# Fitting a minibinder to a tyrosine and its acidic neighbours

A tyrosine on a loop, with aspartates for neighbours, marked our site on a peptidase C-terminal archaeal/bacterial domain-containing protein from Sandaracinus amylolyticus.

The target sequence: MMKIRSVVMALGCVGLAACSGGSDSASAAVTLSGPGFAATTLRGTAGGPQAGSALGGDCIGQFPTSAQHTVTVGAAIPMLRVLVNGGPEADTTLAVRRPDGTVVCNDDSGDPGNSLNPIVEIANAAPGQYQVYVGGYSTGDTWASYTLGFSEQAGQYPSQVVAAP

The starting minibinder, 67 residues long: DYDSLSEKDKEIFLNFEERLERLAGISYELAFEFYFGNTEKYKKKGNSKLARVAKDHFREVRRRALQ

However plausible they seem, all structures and binding effects here were computed, not measured.

Initially, binder helix 2 lay along target D107 to N114, while helix 3 reached that tyrosine, Y137, and target I60, P88, D91, D107, L116 and D141. In each trial, a script made replacements in the best design so far, the current lead.

## E to Q at position 40, S to I at position 48

Neither E40 in binder helix 2 nor S48 in helix 3 touched the target steadily. The pair was predicted to be beneficial and became the current lead. I48 rested against target D58 and I60, Q40 grazed N106 and D108, and binder K55 gained a salt bridge to D108. The added nonpolar surface plausibly helped, though neither replacement was tested alone.

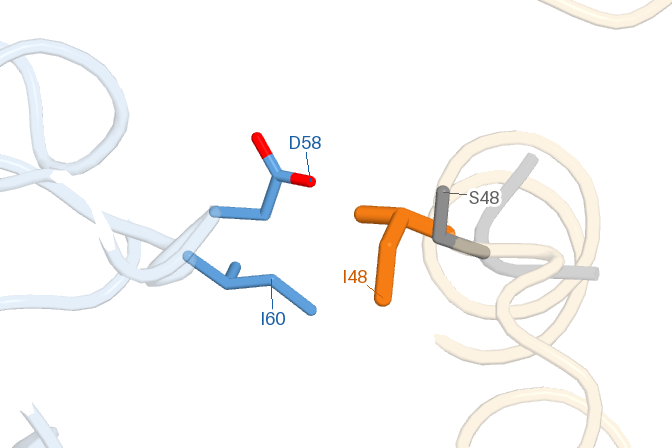
S to I at position 48, with the old side chain gray, the new one orange, and target D58 and I60 blue. Only one of the repeated predictions is pictured each time, with dashes for its possible hydrogen bonds; the text follows the consensus of the predictions, so the two can differ.

## A to L at position 54, E to P at position 60

Both original residues sat in binder helix 3 without steady target contacts. The prediction was strongly deleterious. Neither newcomer found a partner, while binder R52 lost target I60 and R59 lost a hydrogen bond to S138. Proline, lacking a backbone amide hydrogen, may have distorted the helix.

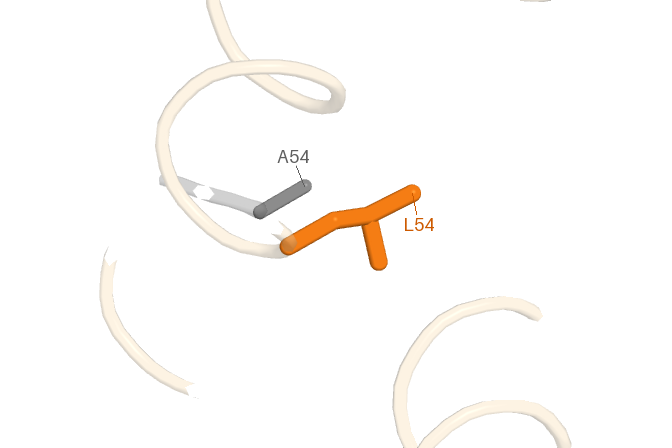
A to L at position 54, with no target residue close enough to draw.

## F to I at position 36, K to H at position 43

In helix 2, F36 covered target D108, S109 and G110, and K43 formed a salt bridge with D107. Replacing them was predicted to be deleterious. I36 kept only G110, while H43 met target I60 and hydrogen-bonded to D107. Reduced loop coverage, the lost charge pair, or both could have been responsible.

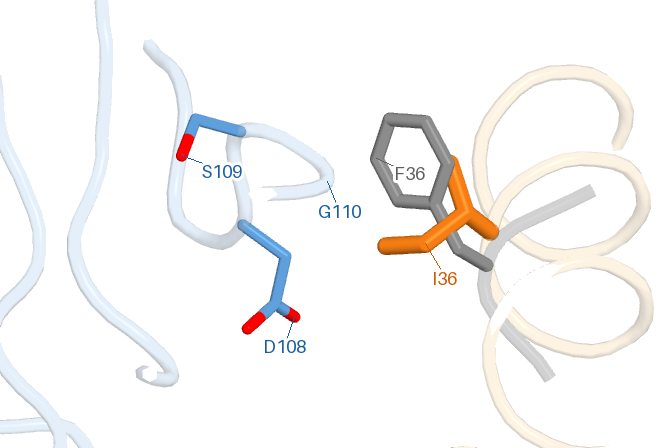
F to I at position 36, beside target D108, S109 and G110.

## D to T at position 56, F to L at position 58, R to F at position 62

Along helix 3, D56 hydrogen-bonded to target Y137, F58 and R62 leaned on L116, and R62 bonded to the backbone of P88 and N114. This trial came out strongly deleterious in the prediction. No reliable binding pose emerged, so phenylalanine's inability to make arginine's hydrogen bonds was only one possible cause.

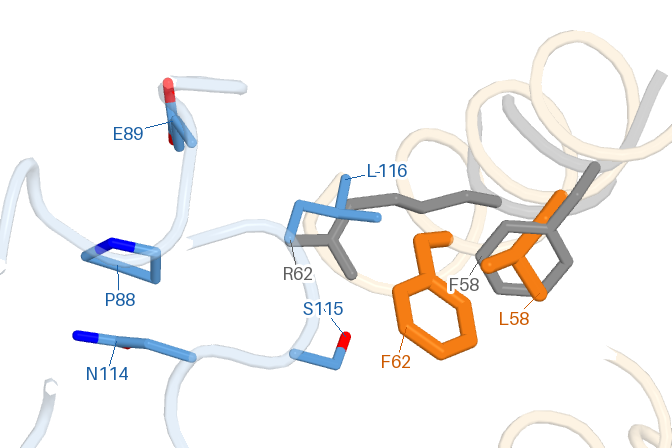
R to F at position 62 and F to L at position 58, near target P88, N114 and L116.

## Y to H at position 35, K to N at position 55

Binder Y35 hydrogen-bonded to target D108, while K55 paired with D91, D107 and D108 and touched Y137. A strongly deleterious effect was predicted, and the binder could not be placed with confidence. Removing a positive charge from among three aspartates seemed the likelier culprit.

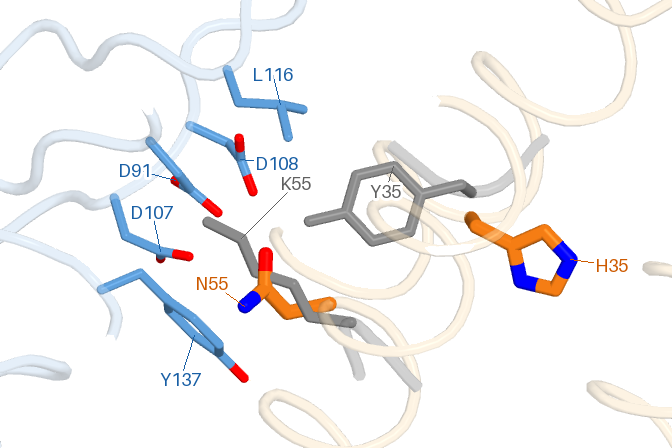
K to N at position 55 and Y to H at position 35, laid onto the earlier pose near target D91, D107 and D108.

## F to K at position 32, F to H at position 36

Binder F32 lay against target G110 and N114, and F36 spanned D108 to G110. The change was predicted to be deleterious. K32 only brushed target P112 and S115, and H36 retained just G110. As with isoleucine at 36, poorer coverage may have mattered.

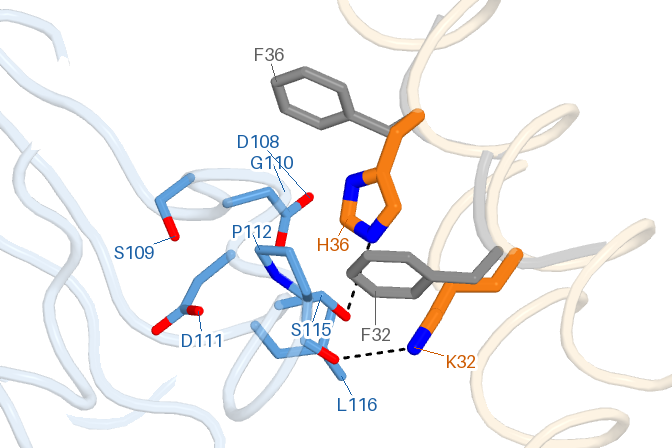
F to H at position 36 and F to K at position 32, along target D108 to P112.

## F to Q at position 32, R to V at position 52

Binder F32 again started against target G110 and N114, while R52 touched I60 and made a backbone hydrogen bond to Y137. Predicted to be beneficial, both replacements entered the current lead. Q32 settled against target S115, V52 preserved both contacts, and binder K43 and R62 gained D108 and E89, respectively. Compact, nonpolar valine apparently sufficed beside I60, but the credit could not be divided.

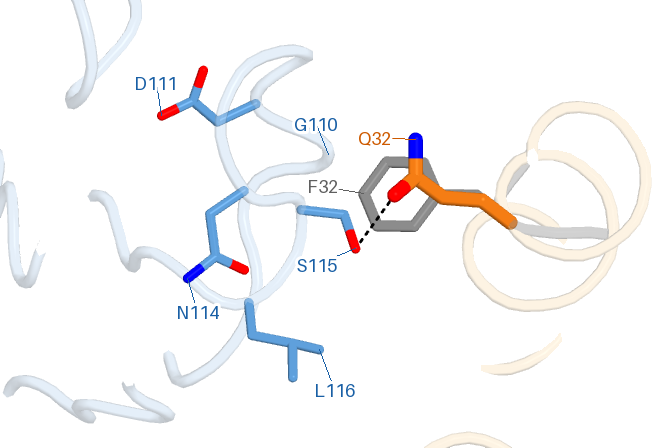
F to Q at position 32, near target G110, N114 and S115.

## T to H at position 39, A to V at position 51

T39 in helix 2 grazed target D108, and A51 in helix 3 had no steady partner. The predicted effect was deleterious. H39 hydrogen-bonded to target D107 and D108, and V51 brushed I60, but binder K43 lost its salt bridge to D108. Histidine and lysine may have competed for the same aspartates.

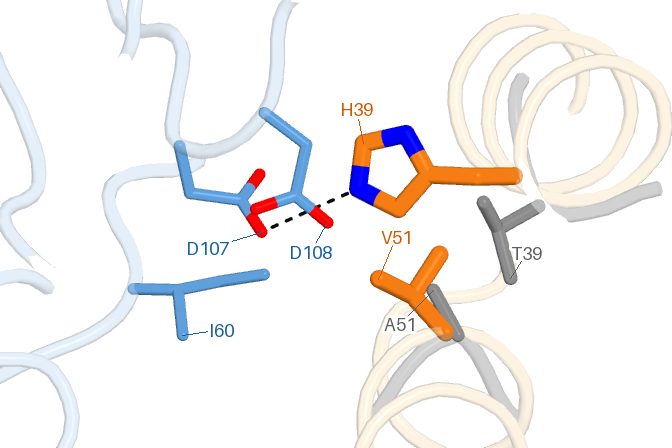
T to H at position 39 and A to V at position 51, with target I60, D107 and D108.

## Q to E at position 32, I to L at position 48, D to E at position 56

Binder Q32 touched target S115, I48 touched D58 and I60, and D56 bonded to Y137. Together the replacements were predicted to be strongly deleterious. Both glutamates hydrogen-bonded to the existing partners, but L48 lost I60. That loss, or extra negative charge near an acidic loop, might explain the result.

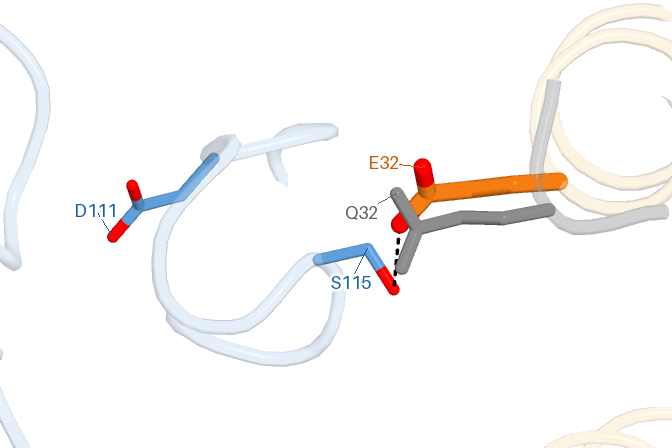
Q to E at position 32, beside target D111 and S115.

## Q to M at position 40, D to S at position 56, R to I at position 59

Binder Q40 had no lasting contact, D56 bonded to target Y137, and R59 lay against that ring while bridging D91 and D141. The prediction was strongly deleterious, with no dependable pose. Losing arginine's two salt bridges was a reasonable suspect.

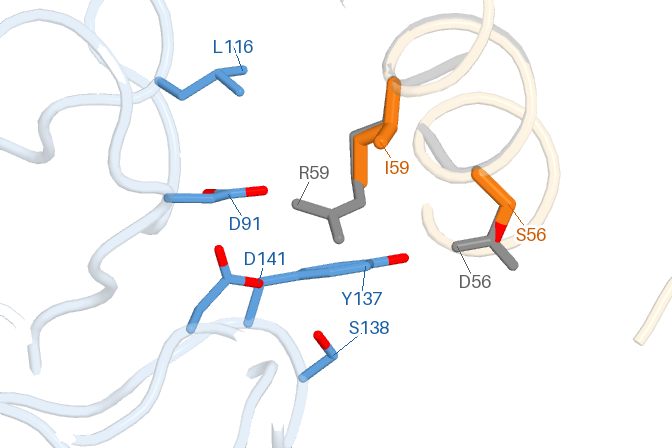
R to I at position 59 and D to S at position 56, laid onto the earlier pose near target D91, Y137 and D141.

## N to S at position 15, K to H at position 43

N15 in helix 1 made no steady target contact, whereas K43 paired with target D107 and D108. These replacements were predicted to be strongly deleterious. S15 stayed unengaged, and H43 touched target I60 and hydrogen-bonded to D107, probably a poor exchange for two salt bridges.

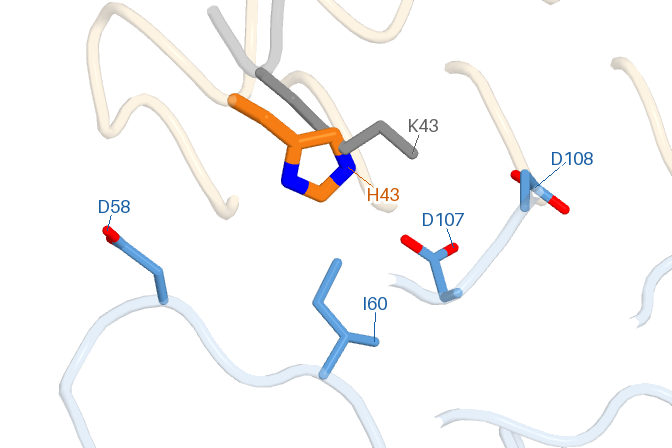
K to H at position 43, among target D58, I60, D107 and D108.

## T to I at position 39, I to L at position 48, D to E at position 56

Binder T39 skimmed target D108, I48 met D58 and I60, and D56 bonded to Y137. The computed outcome was strongly deleterious. I39 had no steady partner and L48 scarcely reached D58; E56 held Y137, but binder V52 lost its backbone bond there. Two unfavorable trials now shared L48 and E56, suggesting that exact shape mattered at one or both positions.

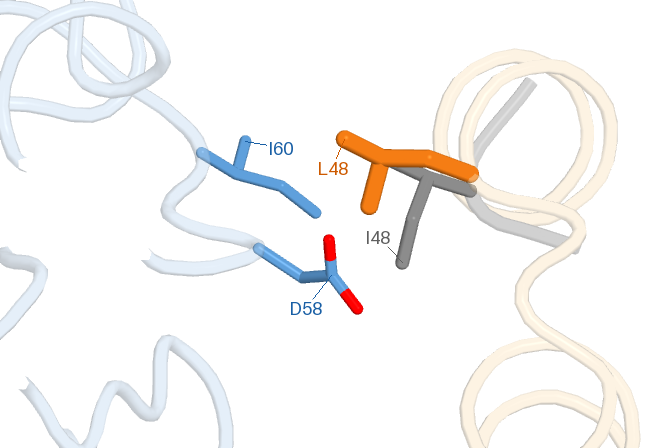
I to L at position 48, beside target D58 and I60.

## T to H at position 39, K to H at position 43, A to I at position 54

Binder T39 lightly touched target D108, K43 bridged D107 and D108, and A54 lacked steady contacts. This combination was predicted to be beneficial and became the current lead. H39 hydrogen-bonded to target D107, while H43 bonded to the D58 backbone and rested on I60. Each histidine had appeared separately in deleterious trials; together, perhaps, H39 covered D107 and freed H43 to turn elsewhere. I54 made no steady contact, though an indirect contribution remained possible.

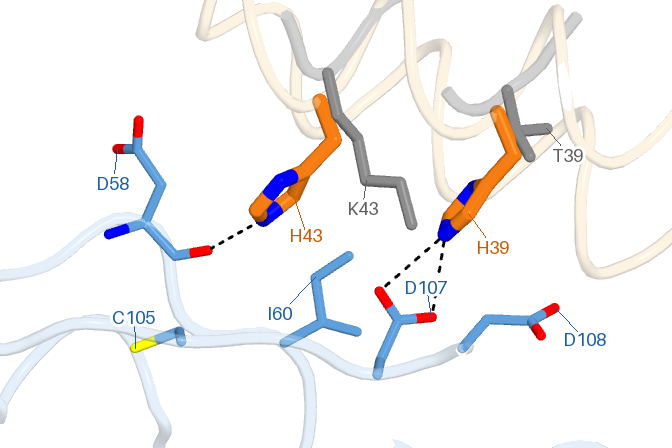
K to H at position 43 and T to H at position 39, with target D58, I60, D107 and D108.

## Y to F at position 28, Q to M at position 32, R to G at position 62

Binder Y28 touched target N114, Q32 now bonded to the D111 backbone, and R62 engaged P88, N114 and L116. A strongly deleterious result was predicted, without a trustworthy pose. Glycine removed an interacting side chain and may also have loosened the helix, but its effect was not isolated.

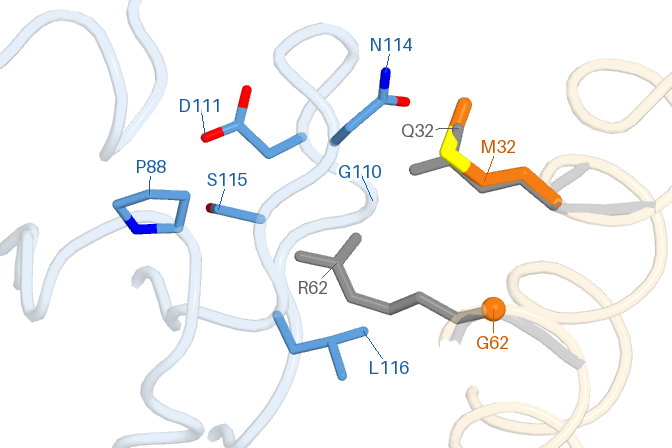
R to G at position 62 and Q to M at position 32, laid onto the earlier pose near target P88, D111 and N114.

## R to M at position 59, R to D at position 62

Binder R59 paired with target D91 and D141, and R62 bonded to the backbone of P88 and N114. Exchanging both was predicted to be strongly deleterious, and the binder's placement became uncertain. Trading two positive charges for one negative charge probably suited this acidic surface poorly.

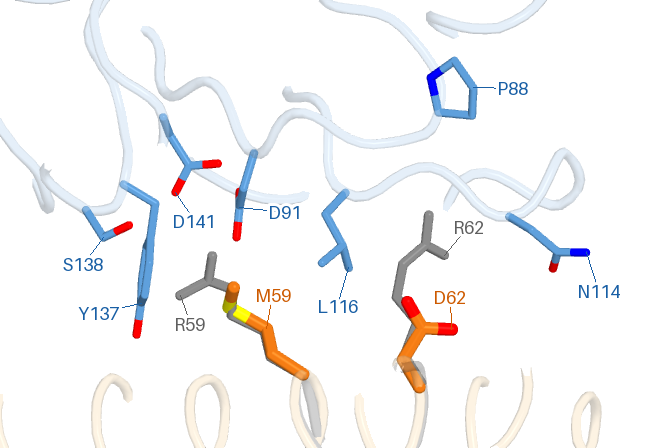
R to D at position 62 and R to M at position 59, laid onto the earlier pose near target P88, D91 and D141.

## F to V at position 36, R to Q at position 62

Binder F36 covered target D108 to G110, while R62 reached P88, N114 and L116. The modelled effect was strongly deleterious. V36 lost D108, and Q62 kept N114 and L116 but lost P88. Both shorter side chains seemed to lack reach, and a new contact between binder L66 and target E89 did not compensate.

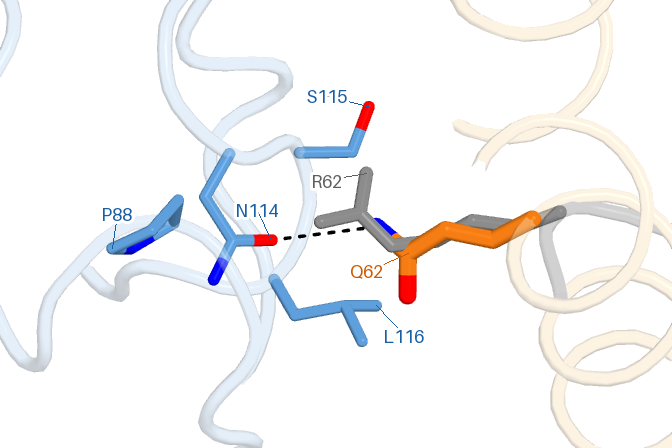
R to Q at position 62, near target P88, N114 and L116.

## What this target wanted

The best design carried Q32, H39, Q40, H43, I48, V52 and I54. Together these were predicted to be strongly beneficial relative to the start, with a confidently modelled interface.

Its sequence: DYDSLSEKDKEIFLNFEERLERLAGISYELAQEFYFGNHQKYHKKGNIKLAVVIKDHFREVRRRALQ

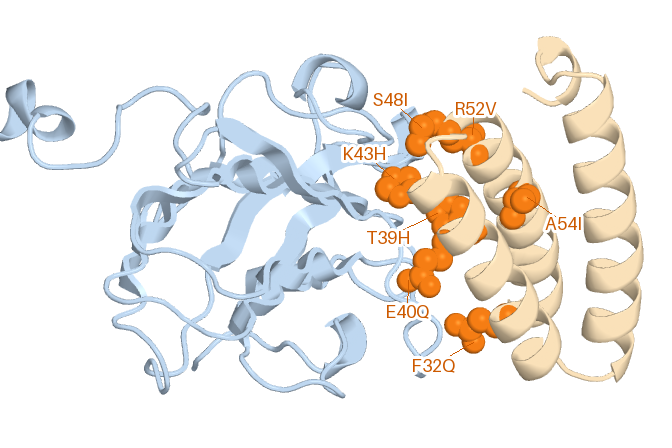
The final complex, with the target pale blue, the binder pale orange and side chains that differ from the start as orange spheres.

The predictions favored long, positive side chains on binder helix 3: K55 and R59 for the aspartates around target Y137, and R62 for the backbone of P88 and N114. Alongside them, binder D56 hydrogen-bonded to Y137, F58 covered L116, and the branched, nonpolar I48 and V52 met target I60. On helix 2, they favored aromatic Y35 and F36 over target D108 to G110, neutral, polar Q32, and histidines at 39 and 43 together.

They disfavored removing helix 3's positive contacts, putting proline in that helix, shrinking F36, introducing either histidine without the other, and combining L48 with E56. Because every trial changed several residues, each preference for a single position remained an inference.